Client: A lone phenylalanine sits among the helices of this site on the DUF1440 domain-containing protein from Actinomadura. The target sequence is: MDRITRGLAAGAAGTTALNMVTYLDMAVRGRPASSTPEQSVEKLADVAGVDLGEGEKAENRKAGLGPMLGFGTGLGAGLLYGLLAGHRRFPRPVGAAVLTGLAMAGSSVPMTALGLTDPREWSASDWASDAVPHLAYGAVAALVYEALN

The starting design, an 80-residue minibinder, is: GPSTPEDRKEYRRRKKQEAILALVLRNMEYSIIIAGLKIAVKKAKEAGDKEAAKRYARMLAEAQAEQGKNVARLLKVLAQ

Predicted starting complex, target first:
């Protein structure tokens, strides 16, 4: 199986794990879903010169595109890992750490650059809320990537 | 003959990889369904339709549970 297919499958599995941890966190803490995906869509549309419209139409477009960004980020980190790793066999903790870092950077760097978040202002709880789901992403993605190699 | 021990090992390896891919694809299907159900819950709440909001929320919880079962199956296959 080629590195692209393995990377995409790993990214898909990791994204599923990330989402499950996020849903569990919402259930345990009773917290609402983040609006950051919709805000990210709005900022990206502004940068690209894309008109999302007004009112309910704009809100619906953001609600649909937000999850698509999440899928794209998770698939993209897995794909990038596949392109970089190829058929190499890394120790499981190394692969998991690299995939965790790619996924965290793939979300946090663009959001920081867009002015939607500032990691320097993150509390310990904010860091845990970001890192734990991405660790789940990296662990599962690495396992799938190695199993398909 | 055509069914050596090495041939049987390769067959089992390929079947494991096929199972992993099928579970990964199934989980992506659930992820799409879940994303759609989250939108449906949000719209029902915004419309003040409490019965639809309850119905979609129940469907959402069921889809998340099924995805969780598939994640568990995937982890079990990965541990083989």
């Amino acid at each position: 199986m080629d590195r692209i297919t393995r990377g995409l499958a790993a990214g898909a599995a990791g994204t599923t794990a990330l989402n499950m941890v996020t849903y569990l966190d919402m259930a345990v803490r009773g917290r609402p879903a983040s609006s950051t995906p919709e805000q990210s869509v709005e900022k990206l549309a502004d940068v690209a010169g894309v008109d999302l419209g007004e009112g309910e139409k704009a809100e619906n477009r953001k609600a649909g595109l937000g999850p698509m960004l999440g899928f794209g980020t998770g698939l993209g980190a897995g794909l990038l890992y596949g392109l970089l790793a190829g058929h190499r066999r890394f120790p499981r903790p190394v692969g998991a750490a690299v995939l965790t870092g790619l996924a965290m950077a793939g979300s946090s760097v663009p959001m920081t650059a867009l002015g939607l978040t500032d990691p320097r202002e993150w509390s310990a709880s904010d860091w845990a809320s970001d890192a734990v789901p991405h660790l789940a992403y990296g662990a599962v993605a690495a396992l799938v990537y190695e199993a398909l190699n | 003959g055509p069914s050596t021990p090495e041939d049987r090992k390769e067959y089992r390896r390929r079947k494991k990889q096929e199972a992993i891919l099928a579970l990964v694809l199934r989980n992506m299907e659930y992820s799409i369904i879940i994303a759609g159900l989250k939108i449906a819950v949000k719209k029902a709440k915004e419309a003040g339709d409490k019965e639809a909001a309850k119905r979609y929320a129940r469907m959402l919880a069921e889809a998340q549970a099924e995805q969780g079962k598939n994640v568990a199956r995937l982890l079990k296959v990965l541990a083989q």

Consultant: Its first helix supplies most of the interface, with help from the second. All structures and effects here come from computation, not laboratory measurement.

Client: What does Q17K do in the binder's first helix?

Consultant: It underperforms in silico. Q17 hydrogen-bonds to the backbone of target A147 and rests against L148, whereas the lysine design has no reliable pose. Lysine may be a poor stand-in for that amide.

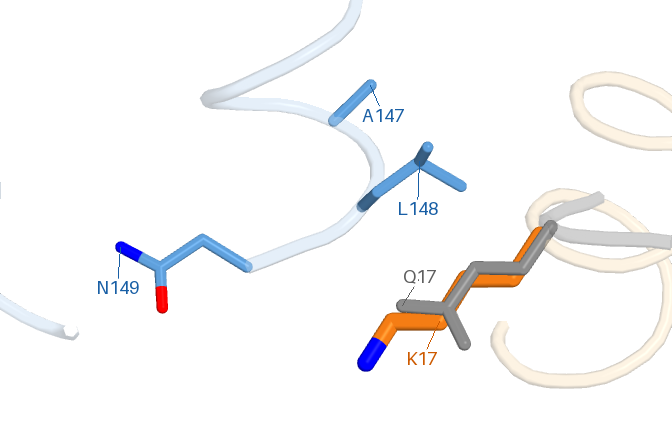
Q17K, with the old side chain gray, the new one orange, and target A147, L148 and N149 blue. Here and below, any dashes link polar atoms that lie close in one sampled model; only those that persist from model to model count as bonds in the text.

Client: And M28F, further along that helix?

Consultant: It is predicted to bind much more tightly and becomes the parent. Methionine touches only target A12; phenylalanine also reaches T15, F71 and L75, probably filling a hydrophobic hollow. Binder V24 gains contacts, and S31 gains a hydrogen bond to target T16, which binder N27 releases.

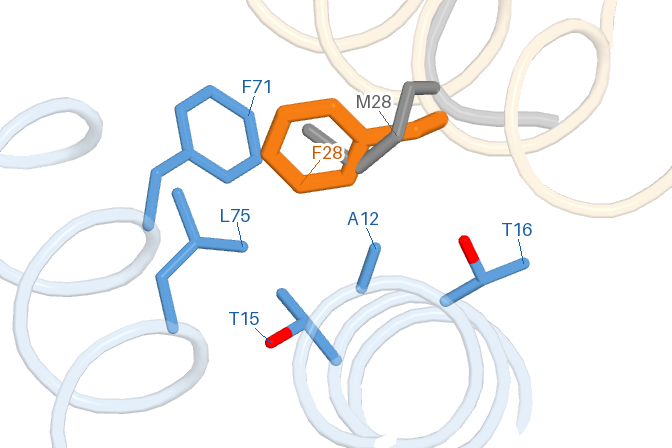
M28F beside target A12, T15, T16, F71 and L75.

Client: What about K38M with L75F, on the binder's first and second helices?

Consultant: The predicted effect is positive, and both carry forward. M38 lies against target Y23, as lysine does. F75 reaches target L143, where leucine has no lasting contact. Either added hydrophobic surface could be responsible.

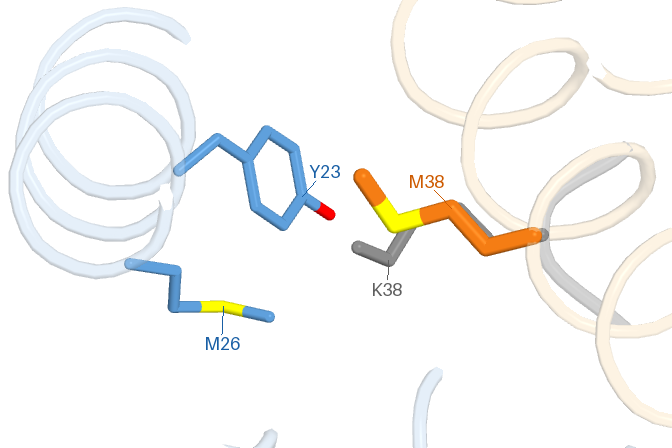
K38M near target Y23 and M26.

Client: How do Q67E and L78S fare in the second helix?

Consultant: The pair is predicted to bind more weakly. Binder position 67 still meets target T16 and M20, and 78 still meets L143. The unchanged partners leave the cause open, though extra polarity may suit these largely nonpolar neighbours poorly.

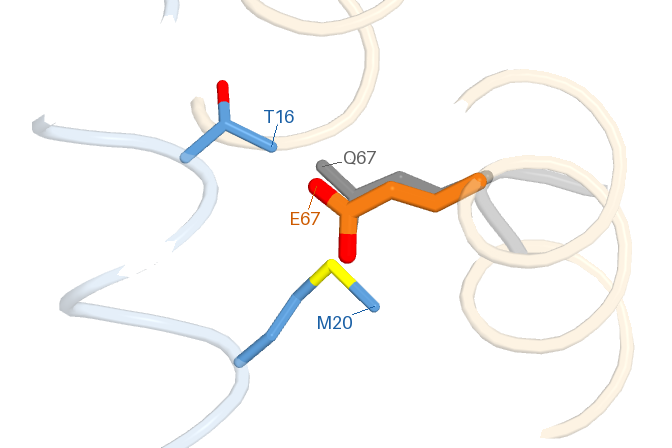
Q67E beside target T16 and M20.

Client: What happens with F28R?

Consultant: The predicted effect is strongly negative. The parent's ring nestles among target A12, T15, F71 and L75; with arginine, the binder cannot be placed reliably. Burying a charge there is probably costly.

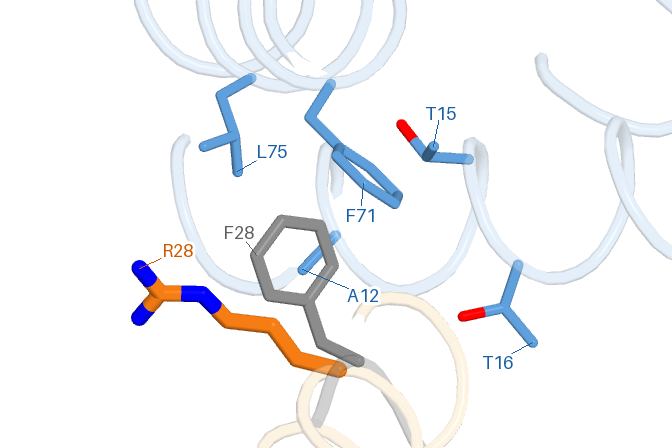
F28R with target A12, T15, T16, F71 and L75.

Client: And N27Y together with L78I?

Consultant: That design underperforms badly in silico. In the parent, N27 grazes target T16 and L78 leans on target L143. The new pose is uncertain, so neither tyrosine's bulk nor isoleucine's branching can be singled out.

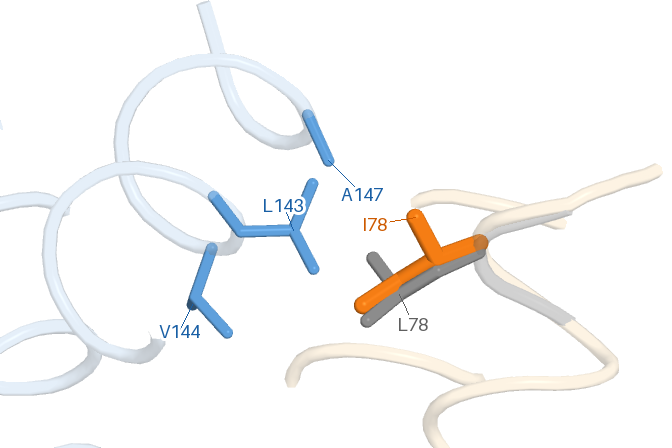
L78I overlaid on the parent's pose, near target L143, V144 and A147.

Client: Does M38I change anything?

Consultant: Predicted binding is about the same. Both side chains lie against target Y23, which seems to accept either shape. The parent keeps methionine.

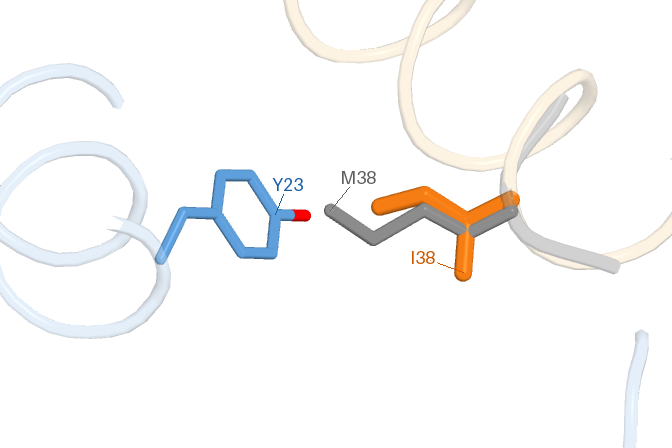
M38I beside target Y23.

Client: What about I32V with K43N?

Consultant: The predicted effect is neutral, so the parent stands. Valine preserves the contact with target F71. Asparagine gives up lysine's salt bridge to target E56 and hydrogen bond to N60, merely brushing the latter. Those links may contribute little, unless valine compensates.

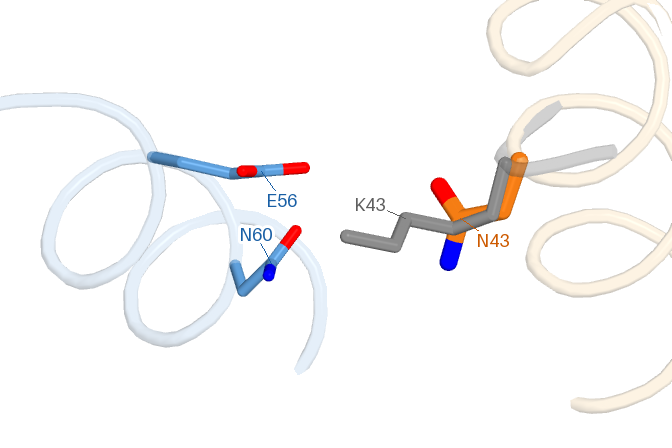
K43N near target E56 and N60.

Client: And I32F with Q64M?

Consultant: Together they underperform in silico. F32 adds target M68 to its F71 contact, and M64 reaches target Y23, where the parent's glutamine has no consistent partner. The added contacts do not explain the decline.

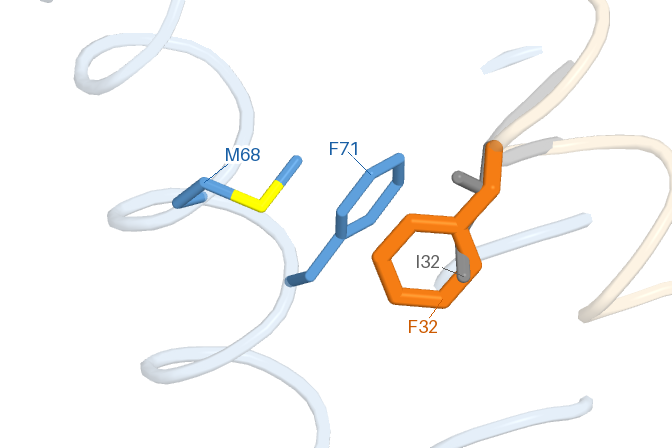
I32F beside target M68 and F71.

Client: How does Q17V compare?

Consultant: It is predicted to bind far more weakly. The parent's glutamine hydrogen-bonds to the backbone of target A147 and L148, which valine's side chain cannot do, and no dependable pose emerges. Alongside Q17K, this suggests the amide matters.

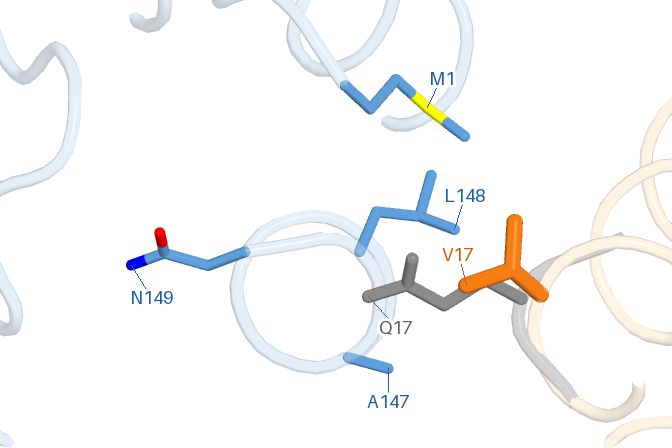
Q17V overlaid on the parent's pose, with target M1, A147, L148 and N149.

Client: What does A35E do in the first helix?

Consultant: It ties with the parent in silico and is not kept. Alanine touches target F71; glutamate adds P67 and a hydrogen bond to Y23. The cost of stripping water from its charge may cancel that gain.

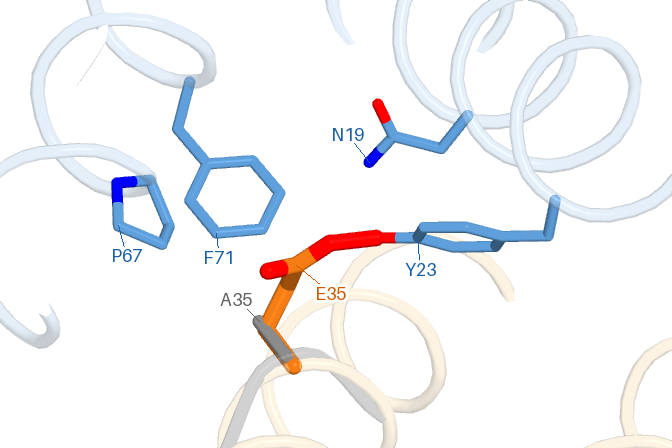
A35E among target N19, Y23, P67 and F71.

Client: And the substitution V24Y?

Consultant: It has a large negative predicted effect. Valine fits against target A9, A12, A13 and V144, while tyrosine yields no trustworthy pose. The helices probably approach too closely here for a ring.

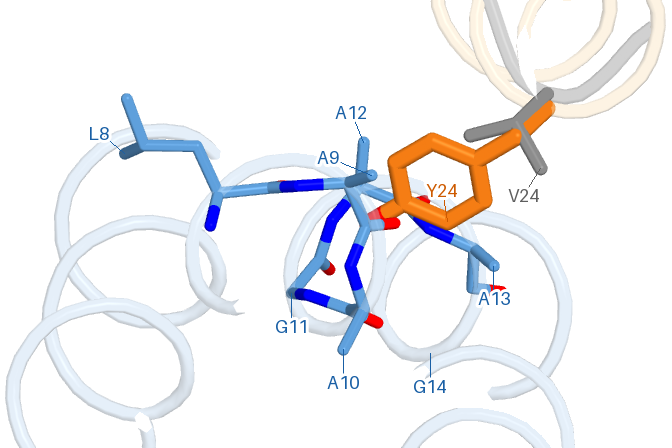
V24Y overlaid on the parent's pose, along target L8 through G14.

Client: What about M38Y?

Consultant: Predicted binding is essentially unchanged, and methionine stays. Tyrosine meets target Y23 just as methionine and isoleucine do, suggesting a contact with room for varied shapes.

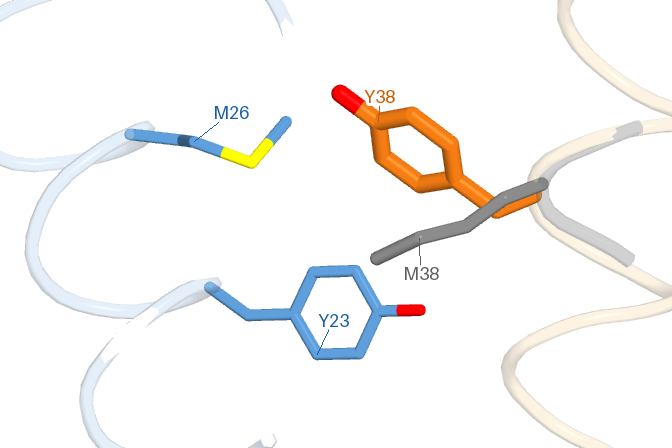
M38Y near target Y23 and M26.

Client: How does A35P fare?

Consultant: It underperforms severely in silico. Its contact shifts from target F71 to Y23, and binder S31 also loses F71. Since glutamate is tolerated here, the likely problem is proline distorting the helix.

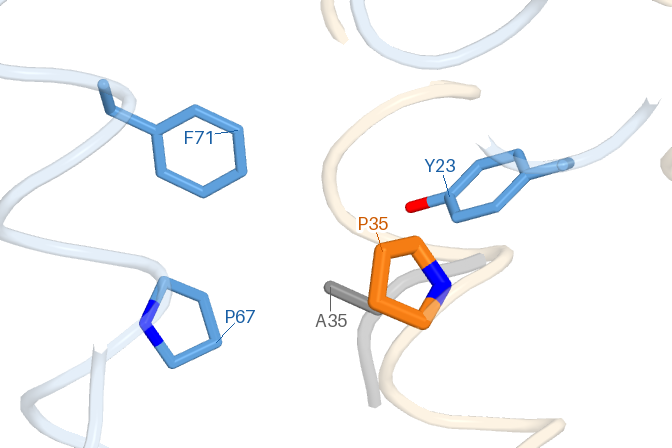
A35P with target Y23, P67 and F71.

Client: And S31D, one turn earlier?

Consultant: It outperforms the parent in silico and replaces it. Aspartate retains serine's hydrogen bond to target T16 and contact with F71, and also packs against T16, perhaps seating the helix better. Binder L21 gains target M1 and L148, and binder N27 regains T16, while binder A35 loses F71.

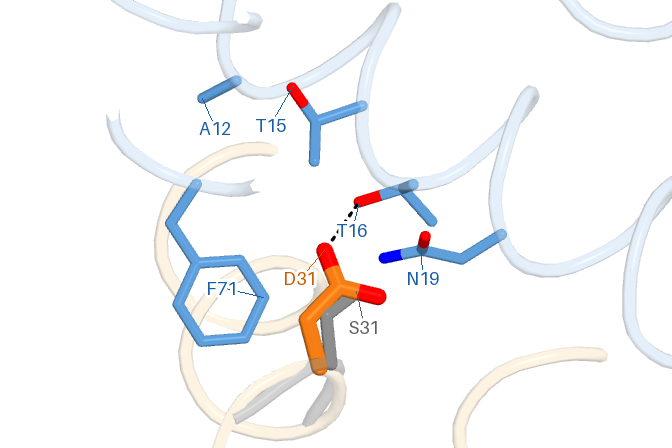
S31D among target A12, T15, T16, N19 and F71.

Client: What does F75M do in the binder's second helix?

Consultant: The predicted effect is negligible, so phenylalanine stays. Methionine touches target V140 instead of L143, apparently trading one hydrophobic contact for another.

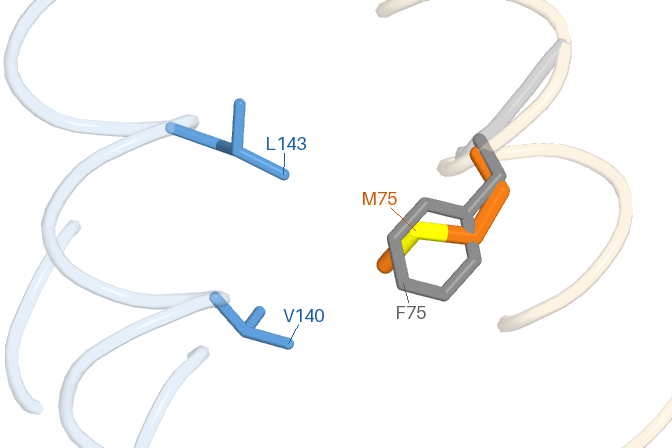
F75M near target V140 and L143.

Client: Which design comes out best overall?

Consultant: The one carrying M28F, S31D, K38M and L75F, predicted to bind far more tightly than the start: GPSTPEDRKEYRRRKKQEAILALVLRNFEYDIIIAGLMIAVKKAKEAGDKEAAKRYARMLAEAQAEQGKNVARLFKVLAQ

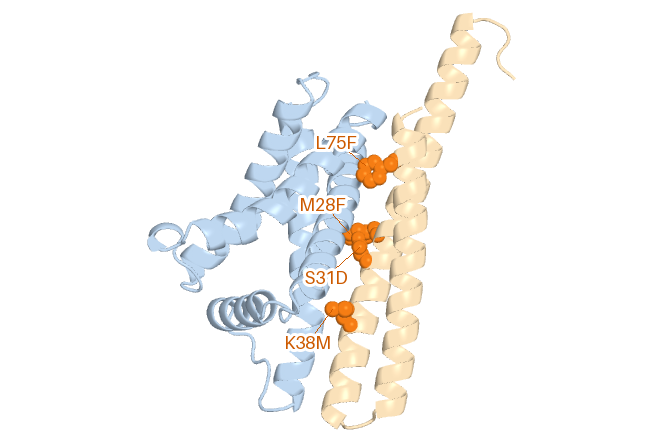
The final complex, target pale blue and binder pale orange, with the substituted side chains as orange spheres.

Client: So what does this target want from a binder?

Consultant: The predictions favor a first helix with an aromatic ring at 28 against target F71 and L75, a compact hydrophobic residue at 24 facing the target's alanines, glutamine at 17 to hydrogen-bond with the target backbone, and aspartate at 31 against target T16. Binder positions 38 and 75 accept varied, largely hydrophobic side chains.

They disfavor arginine at binder position 28, a bulky ring at 24, proline at 35, and lysine or valine at 17. Q67E with L78S, N27Y with L78I, and I32F with Q64M are disfavored as pairs, with their individual effects unresolved.